Tuning a nanobody against a DUF1636 protein

A methionine sits on a helix of the DUF1636 domain-containing protein from Alphaproteobacteria, a long, flexible side chain in a site otherwise rich in small alanines. This design run took a 124-residue nanobody facing that site and mutated it, building each variant on the best design so far, the baseline. All structures and outcomes here were computed, and none was measured.

The target sequence: MTVFVCTTCRHPDDATDAQPRAGARLAAMLAQPREGVEVREVECLANCKRGPSVAMARPGGWSYVFGGLSPADAAAVLEGAQLLSGSADGLMPWRGRPEPLKRGLVARIPPLPGAPA

The starting nanobody, numbered sequentially rather than by an antibody scheme: DVQLVESGGGLVQPGGSLRLSCAYSGSGYSVAVVDWYRQAPGKERELVAGIYRRVEDGADSTNYADSVKGRFTISRDSAKNTVYLQMNSLKPEDTAVYYCNAMAVSYYRAGEYWGQGTQVTVSS

Modelled complex:
Amino acid sequence: MTVFVCTTCRHPDDATDAQPRAGARLAAMLAQPREGVEVREVECLANCKRGPSVAMARPGGWSYVFGGLSPADAAAVLEGAQLLSGSADGLMPWRGRPEPLKRGLVARIPPLPGAPA
Amino acid sequence: DVQLVESGGGLVQPGGSLRLSCAYSGSGYSVAVVDWYRQAPGKERELVAGIYRRVEDGADSTNYADSVKGRFTISRDSAKNTVYLQMNSLKPEDTAVYYCNAMAVSYYRAGEYWGQGTQVTVSS
Repeated sequence: MTVFVCTTCRHPDDATDAQPRAGARLAAMLAQPREGVEVREVECLANCKRGPSVAMARPGGWSYVFGGLSPADAAAVLEGAQLLSGSADGLMPWRGRPEPLKRGLVARIPPLPGAPA
Repeated sequence: DVQLVESGGGLVQPGGSLRLSCAYSGSGYSVAVVDWYRQAPGKERELVAGIYRRVEDGADSTNYADSVKGRFTISRDSAKNTVYLQMNSLKPEDTAVYYCNAMAVSYYRAGEYWGQGTQVTVSS
């Protein structure tokens, strides 16, 4: 499964011109991902007003978009990715989900039609 | 827990050079982002330079405050778990306590950590 991390997102507590942006800092924290979790940087997930943001995608499973994250949430992001990766029904379980991924949920997207589970 | 130890501060004349070191340690943590901050007496702490790992190729990216570009260079020696700040062409306005800050991640948590600081004084 893949975690896409927006590198251009700012955190609302940061100065407008702060560098590197909070999304790039979060991506750096994710650079050594857990087994079964691939991390990819993207320039934008179109959620900059609620950034930093990640998207999680798994073949045959639901996709998820989270916002309102910070670099300190990196362990929570990786744990959520593992929960989605290991899920039998292709959904990220609510019970045991890290709090940043409960409060930061933007949307979930059904599996693509015809994709294997 | 991650521990940061700064060293290399001191007294230097204008135009001189110093190299600061930030040695980091922490069982089970990967240090992903290291920044140098400074705080002069009566002023707010400001970011000086940072170094962070890119996901794409695993190489380091760096950034600098406008006031130090061209004079300061940040680098990392991962084998020694140490980040350096090479400070050249020092000016009296660079006088401050310099702090190392790291963001690190383990299997179970992520966090931000500060060193205790090292004094840099630029005076004739």

The methionine is the target's M29. In the starting model, the binder's CDR1 loop lay against it and its helix neighbors R25 and A28, with binder D35 forming a salt bridge to R25. CDR2 stretched from target P20 to E41 on a strand, while CDR3 reached from M29 to the R34 loop and a second helix beginning around P71.

The first variant was Y52L+G111A. Binder Y52, in CDR2, rested on target P20, A24 and A28, while G111 in CDR3 only grazed M29. When the pair was introduced, the predicted complex was about as tight as before, so the baseline stayed. Leucine covered the same patch and added target R25, and A111 made no lasting contact. An aromatic ring seemed dispensable on this mostly nonpolar surface.

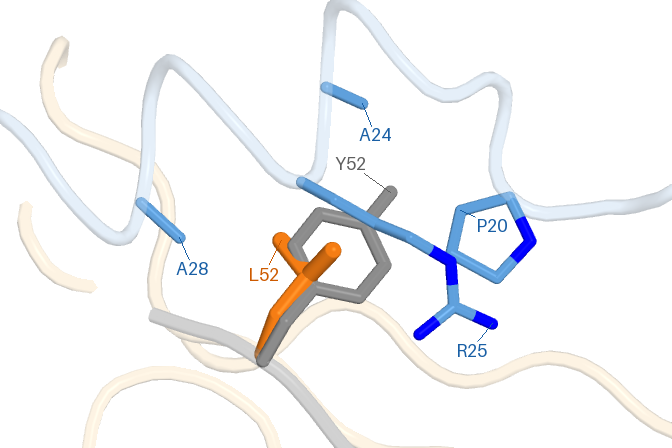
Y52L beside target P20, A24, R25 and A28, with the old side chain in gray, the new one in orange and target residues in blue. The close-ups each come from a single predicted structure, whose polar contacts are dashed; the discussion ignores those that don't recur across predictions.

Next came M103V in CDR3, where the binder's methionine leaned on target M29 and P71. The mutation was expected to lower affinity sharply, and no reliable binding pose emerged. Valine is short and branches close to the backbone, so it probably could not bridge the two helices as methionine did.

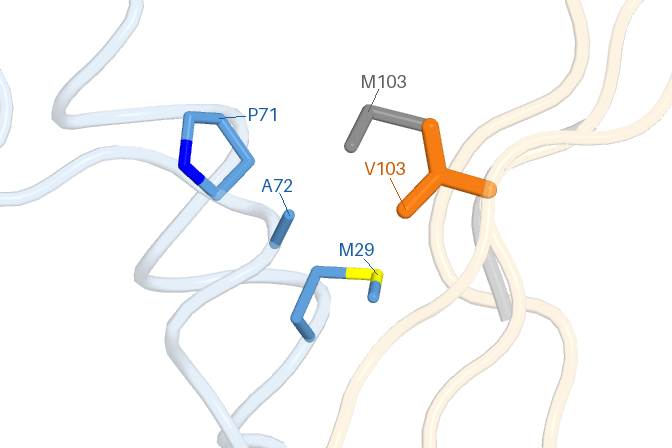
M103V laid onto the baseline's pose, near target M29, P71 and A72.

V105I lengthened a CDR3 side chain that touched target M29 and A75. Once it was made, the binder was predicted to grip the target more tightly, and this became the baseline. Isoleucine kept A75 and traded M29 for Q32 and A74. Its extra carbon likely filled the space beside those small alanines better.

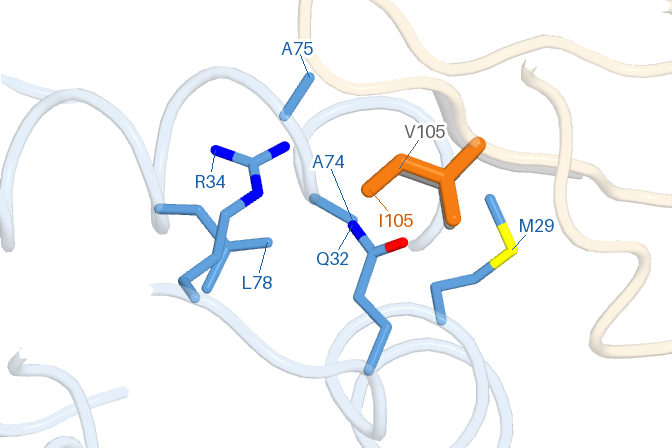
V105I among target M29, Q32, R34, A74, A75 and L78.

M103V was then tried on this new baseline, where M103 contacted target A72 as well as M29 and P71. With valine introduced, predicted affinity fell steeply. Again the binder could not be placed with confidence, suggesting that the larger neighbor at 105 did not make up for the lost reach.

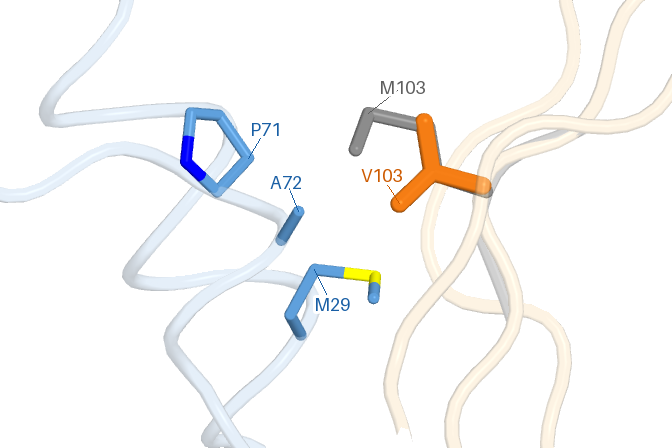
M103V in the V105I background, overlaid on the baseline's pose with target M29, P71 and A72.

In CDR1, V33W replaced a valine lying against target R25. This variant's computed affinity was far lower than the baseline's, and its pose was uncertain. Tryptophan's rigid double ring was plausibly too bulky for a position so close to the target helix.

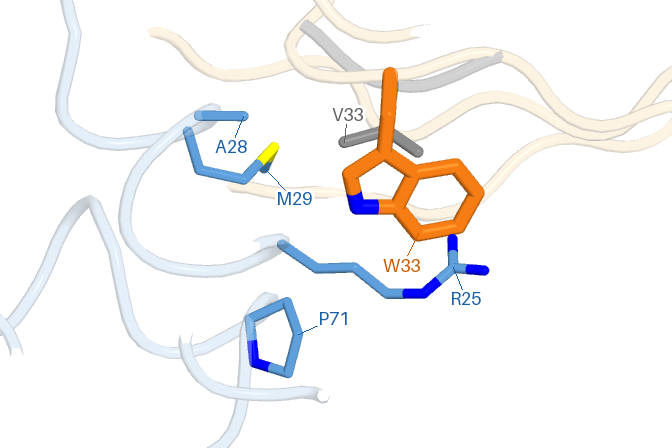
V33W superimposed on the baseline's pose, near target R25, A28, M29 and P71.

Y52N+Y108L changed two binder tyrosines, the first resting on target P20 and A28, the second in CDR3 skimming R34 and A75. When both were introduced, the predicted complex was much weaker, with no dependable pose. Small, polar asparagine may have suited the proline and alanine patch poorly where leucine had been tolerated, though the paired mutations could not be separated.

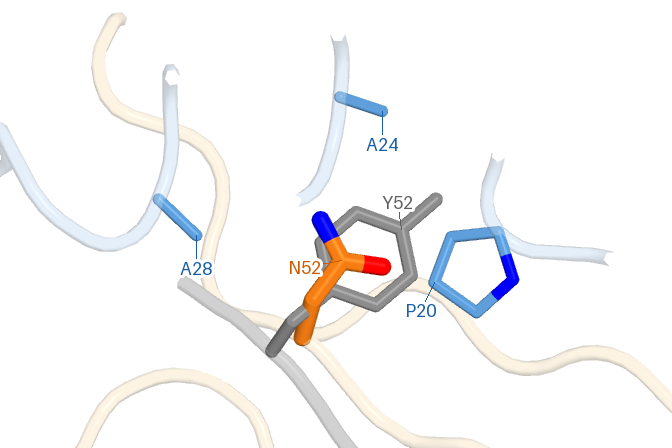
Y52N with target P20, A24 and A28.

R54F swapped a CDR2 arginine that made only fleeting contact with target E41. It was expected to cut affinity severely, and the model settled on no convincing pose. So faint a contact hardly explains the loss, but a positive charge near the glutamate may have mattered, or phenylalanine may have disturbed the loop.

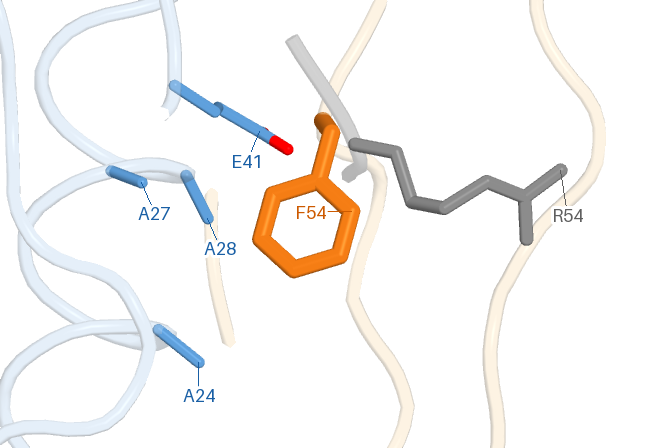
R54F near target A24, A27, A28 and E41.

V33I returned to the binder valine against target R25. Once it was made, the modelled grip was tighter, and the mutation joined V105I in the baseline. Isoleucine spread across R25, A28 and M29, although binder A32 lost touch with A28 and framework N63 lost a hydrogen bond to the backbone of target Q19. The position apparently had room for an extra carbon, though not for tryptophan.

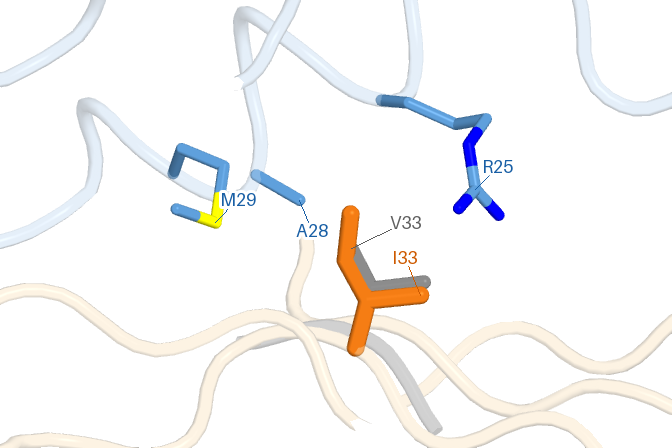
V33I against target R25, A28 and M29.

V55M+Y107P altered both flanks of the interface. Binder V55 nestled among target A27, A31, V39 and E41, with a backbone hydrogen bond to E41. Binder Y107 lay along target R34, bonding to it through the backbone, and also hydrogen-bonded to Q82. With the pair introduced, predicted affinity fell. Methionine added target L30 but lost the bond to E41, while proline kept only the backbone bond to R34. Either set of losses could have been responsible.

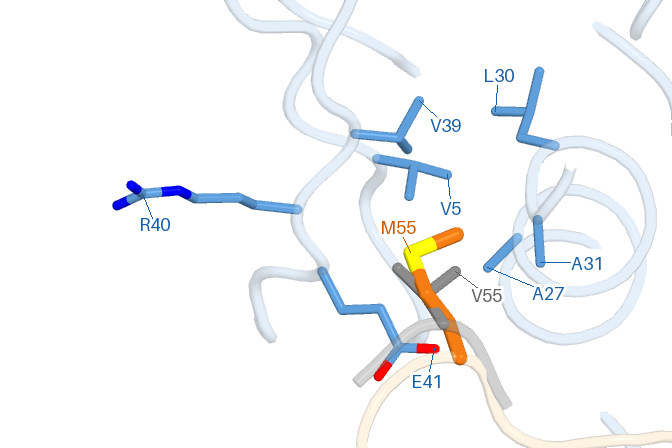
V55M among target V5, A27, L30, A31, V39, R40 and E41.

I105W enlarged the binder residue touching target Q32, A74 and A75. The variant's computed affinity was far below the baseline's. Tryptophan kept those contacts, added M29 and L78, and hydrogen-bonded to the M29 backbone, with further gains at binder S30 and Y108. However, binder S106 and Y107 lost their backbone bonds to target R34, and Y107 no longer lay along it. The big ring likely pushed CDR3 off that anchor, costing more than the new contacts returned.

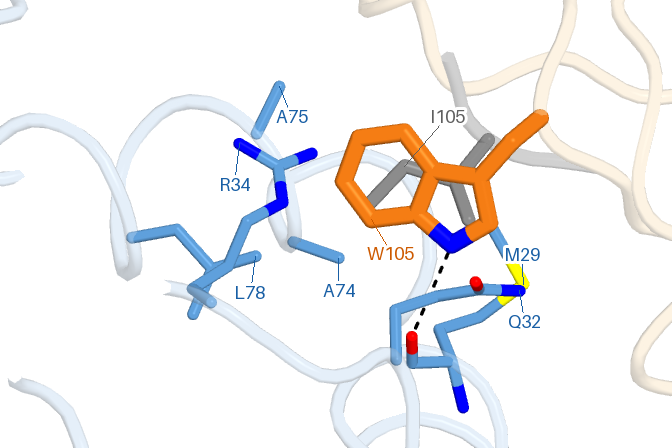
I105W among target M29, Q32, R34, A74, A75 and L78.

Y108W changed a binder tyrosine that just brushed target A75. When it was introduced, the predicted complex was essentially no different, and the baseline stood. Tryptophan brushed A75 just as lightly, so the added bulk probably pointed away from the interface.

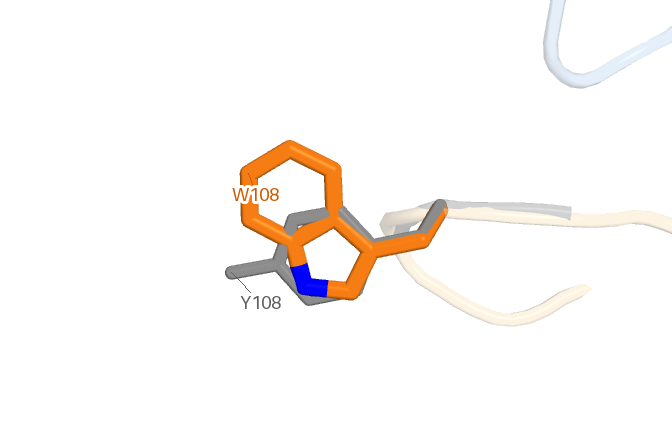
Y108W, with no target residue near enough to draw.

D57T+G58V altered two CDR2 residues that had no persistent target contact. The pair was expected to raise affinity, and both were carried forward. Neither new side chain engaged the target, but nearby binder R54 formed a salt bridge with target E41. Removing aspartate's negative charge may have freed the arginine, or replacing glycine may have stiffened the loop. Neither mutation was tested alone.

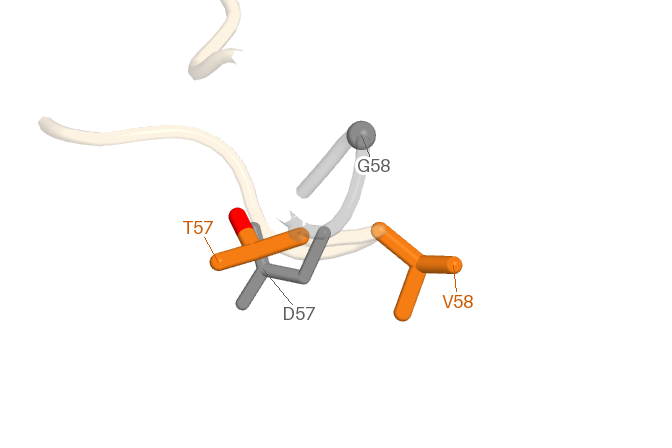
D57T+G58V, with no target residue within drawing range.

V55H replaced the binder valine tucked among target A27, A31, V39 and E41. Once it was made, the predicted grip loosened. Histidine lost the nonpolar contacts and the backbone bond, and only grazed E41, though binder R54 now pressed against that glutamate. A polar ring seemed a poor match for this small hydrophobic hollow.

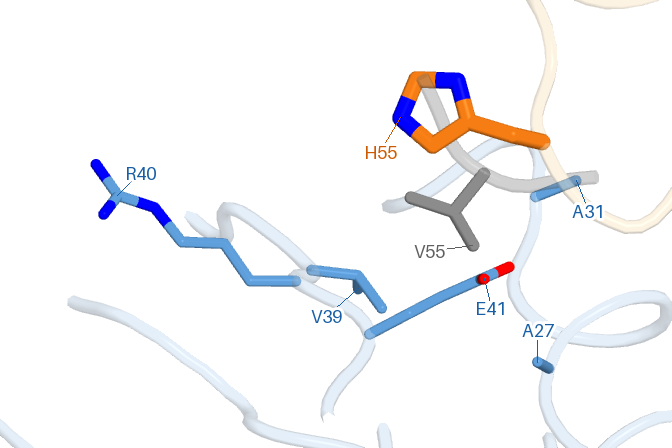
V55H near target A27, A31, V39, R40 and E41.

S30R+V34M changed CDR1, where S30 hydrogen-bonded to target Q32 and V34 had no regular target contact. With both introduced, computed affinity dropped. Arginine bonded to and leaned on Q32 and added hydrogen bonds to the backbone of target A28 and M29. Binder R54 again pressed on E41, and M34 stayed clear of the target. These contacts do not explain the decline, though methionine might have strained the nanobody's own fold.

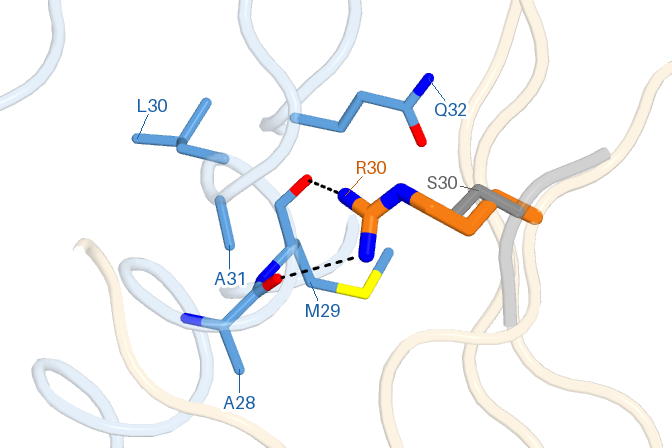
S30R with target A28, M29, L30, A31 and Q32.

Y108T shrank the binder tyrosine at the fringe of target R34 and A75. This variant's predicted affinity was about the same as the baseline's, and it was not kept. Threonine still skimmed A75, while binder R53 gained contact with target A28 and backbone bonds from the target's A28 and M29, to no net benefit. Position 108 appeared tolerant, which casts more suspicion on Y52N in the earlier pair.

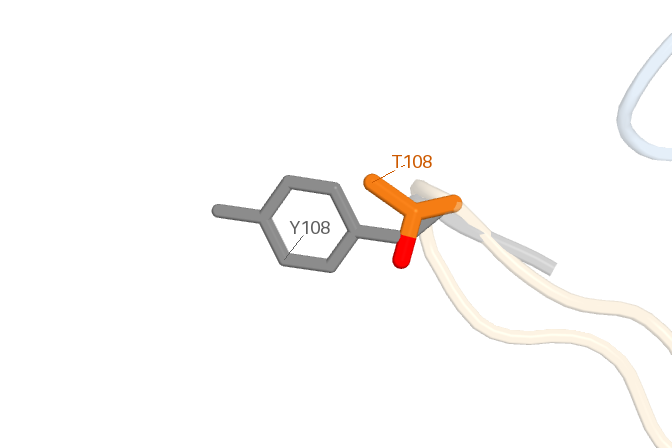
Y108T, shown without target residues because none lies close enough.

I33T+Y107G changed the binder isoleucine covering target R25, A28 and M29 and the tyrosine lying along R34. When they were introduced, the predicted complex was weaker. Threonine kept only glancing contact with R25 and A28. Glycine lost R34, backbone bond included, and merely brushed target L78, while binder I105 picked up M29. Lost packing at both positions probably contributed, in unknown shares.

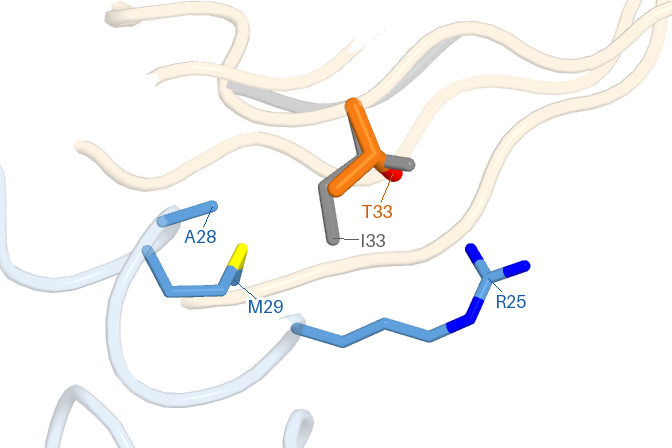
I33T beside target R25, A28 and M29.

The best design overall was V33I+D57T+G58V+V105I. It had a confidently modelled interface and was predicted to bind far better than the starting nanobody.

Its sequence: DVQLVESGGGLVQPGGSLRLSCAYSGSGYSVAIVDWYRQAPGKERELVAGIYRRVETVADSTNYADSVKGRFTISRDSAKNTVYLQMNSLKPEDTAVYYCNAMAISYYRAGEYWGQGTQVTVSS

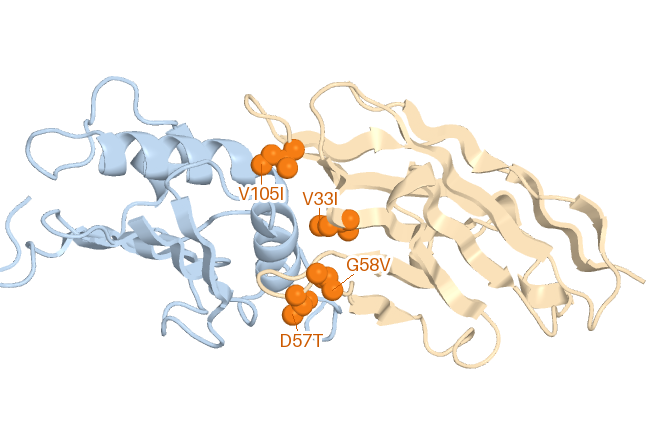
The whole final complex, with the target in pale blue, the binder in pale orange and side chains that differ from the start as orange spheres.

For this target, the predictions favor medium-sized hydrophobic side chains over the two helices. That means isoleucine at binder position 33 across target R25, A28 and M29, a long methionine at 103 spanning M29, P71 and A72, and isoleucine at 105 against A74 and A75. In CDR2 they favor a compact valine at 55 and a sizable, largely nonpolar residue at 52, such as tyrosine or leucine.

Around that core, the best model holds binder D35 to target R25 and binder R54 to target E41 by salt bridges, with T57 and V58 together apparently supporting the latter. Backbone bonds from binder V55 to E41 and from binder Y107 to R34 look worth protecting, while position 108 leaves room for choice. The predictions disfavor tryptophan at 33 or 105, valine at 103, phenylalanine at 54 and histidine at 55, and they caution against adding contacts at the expense of those backbone anchors.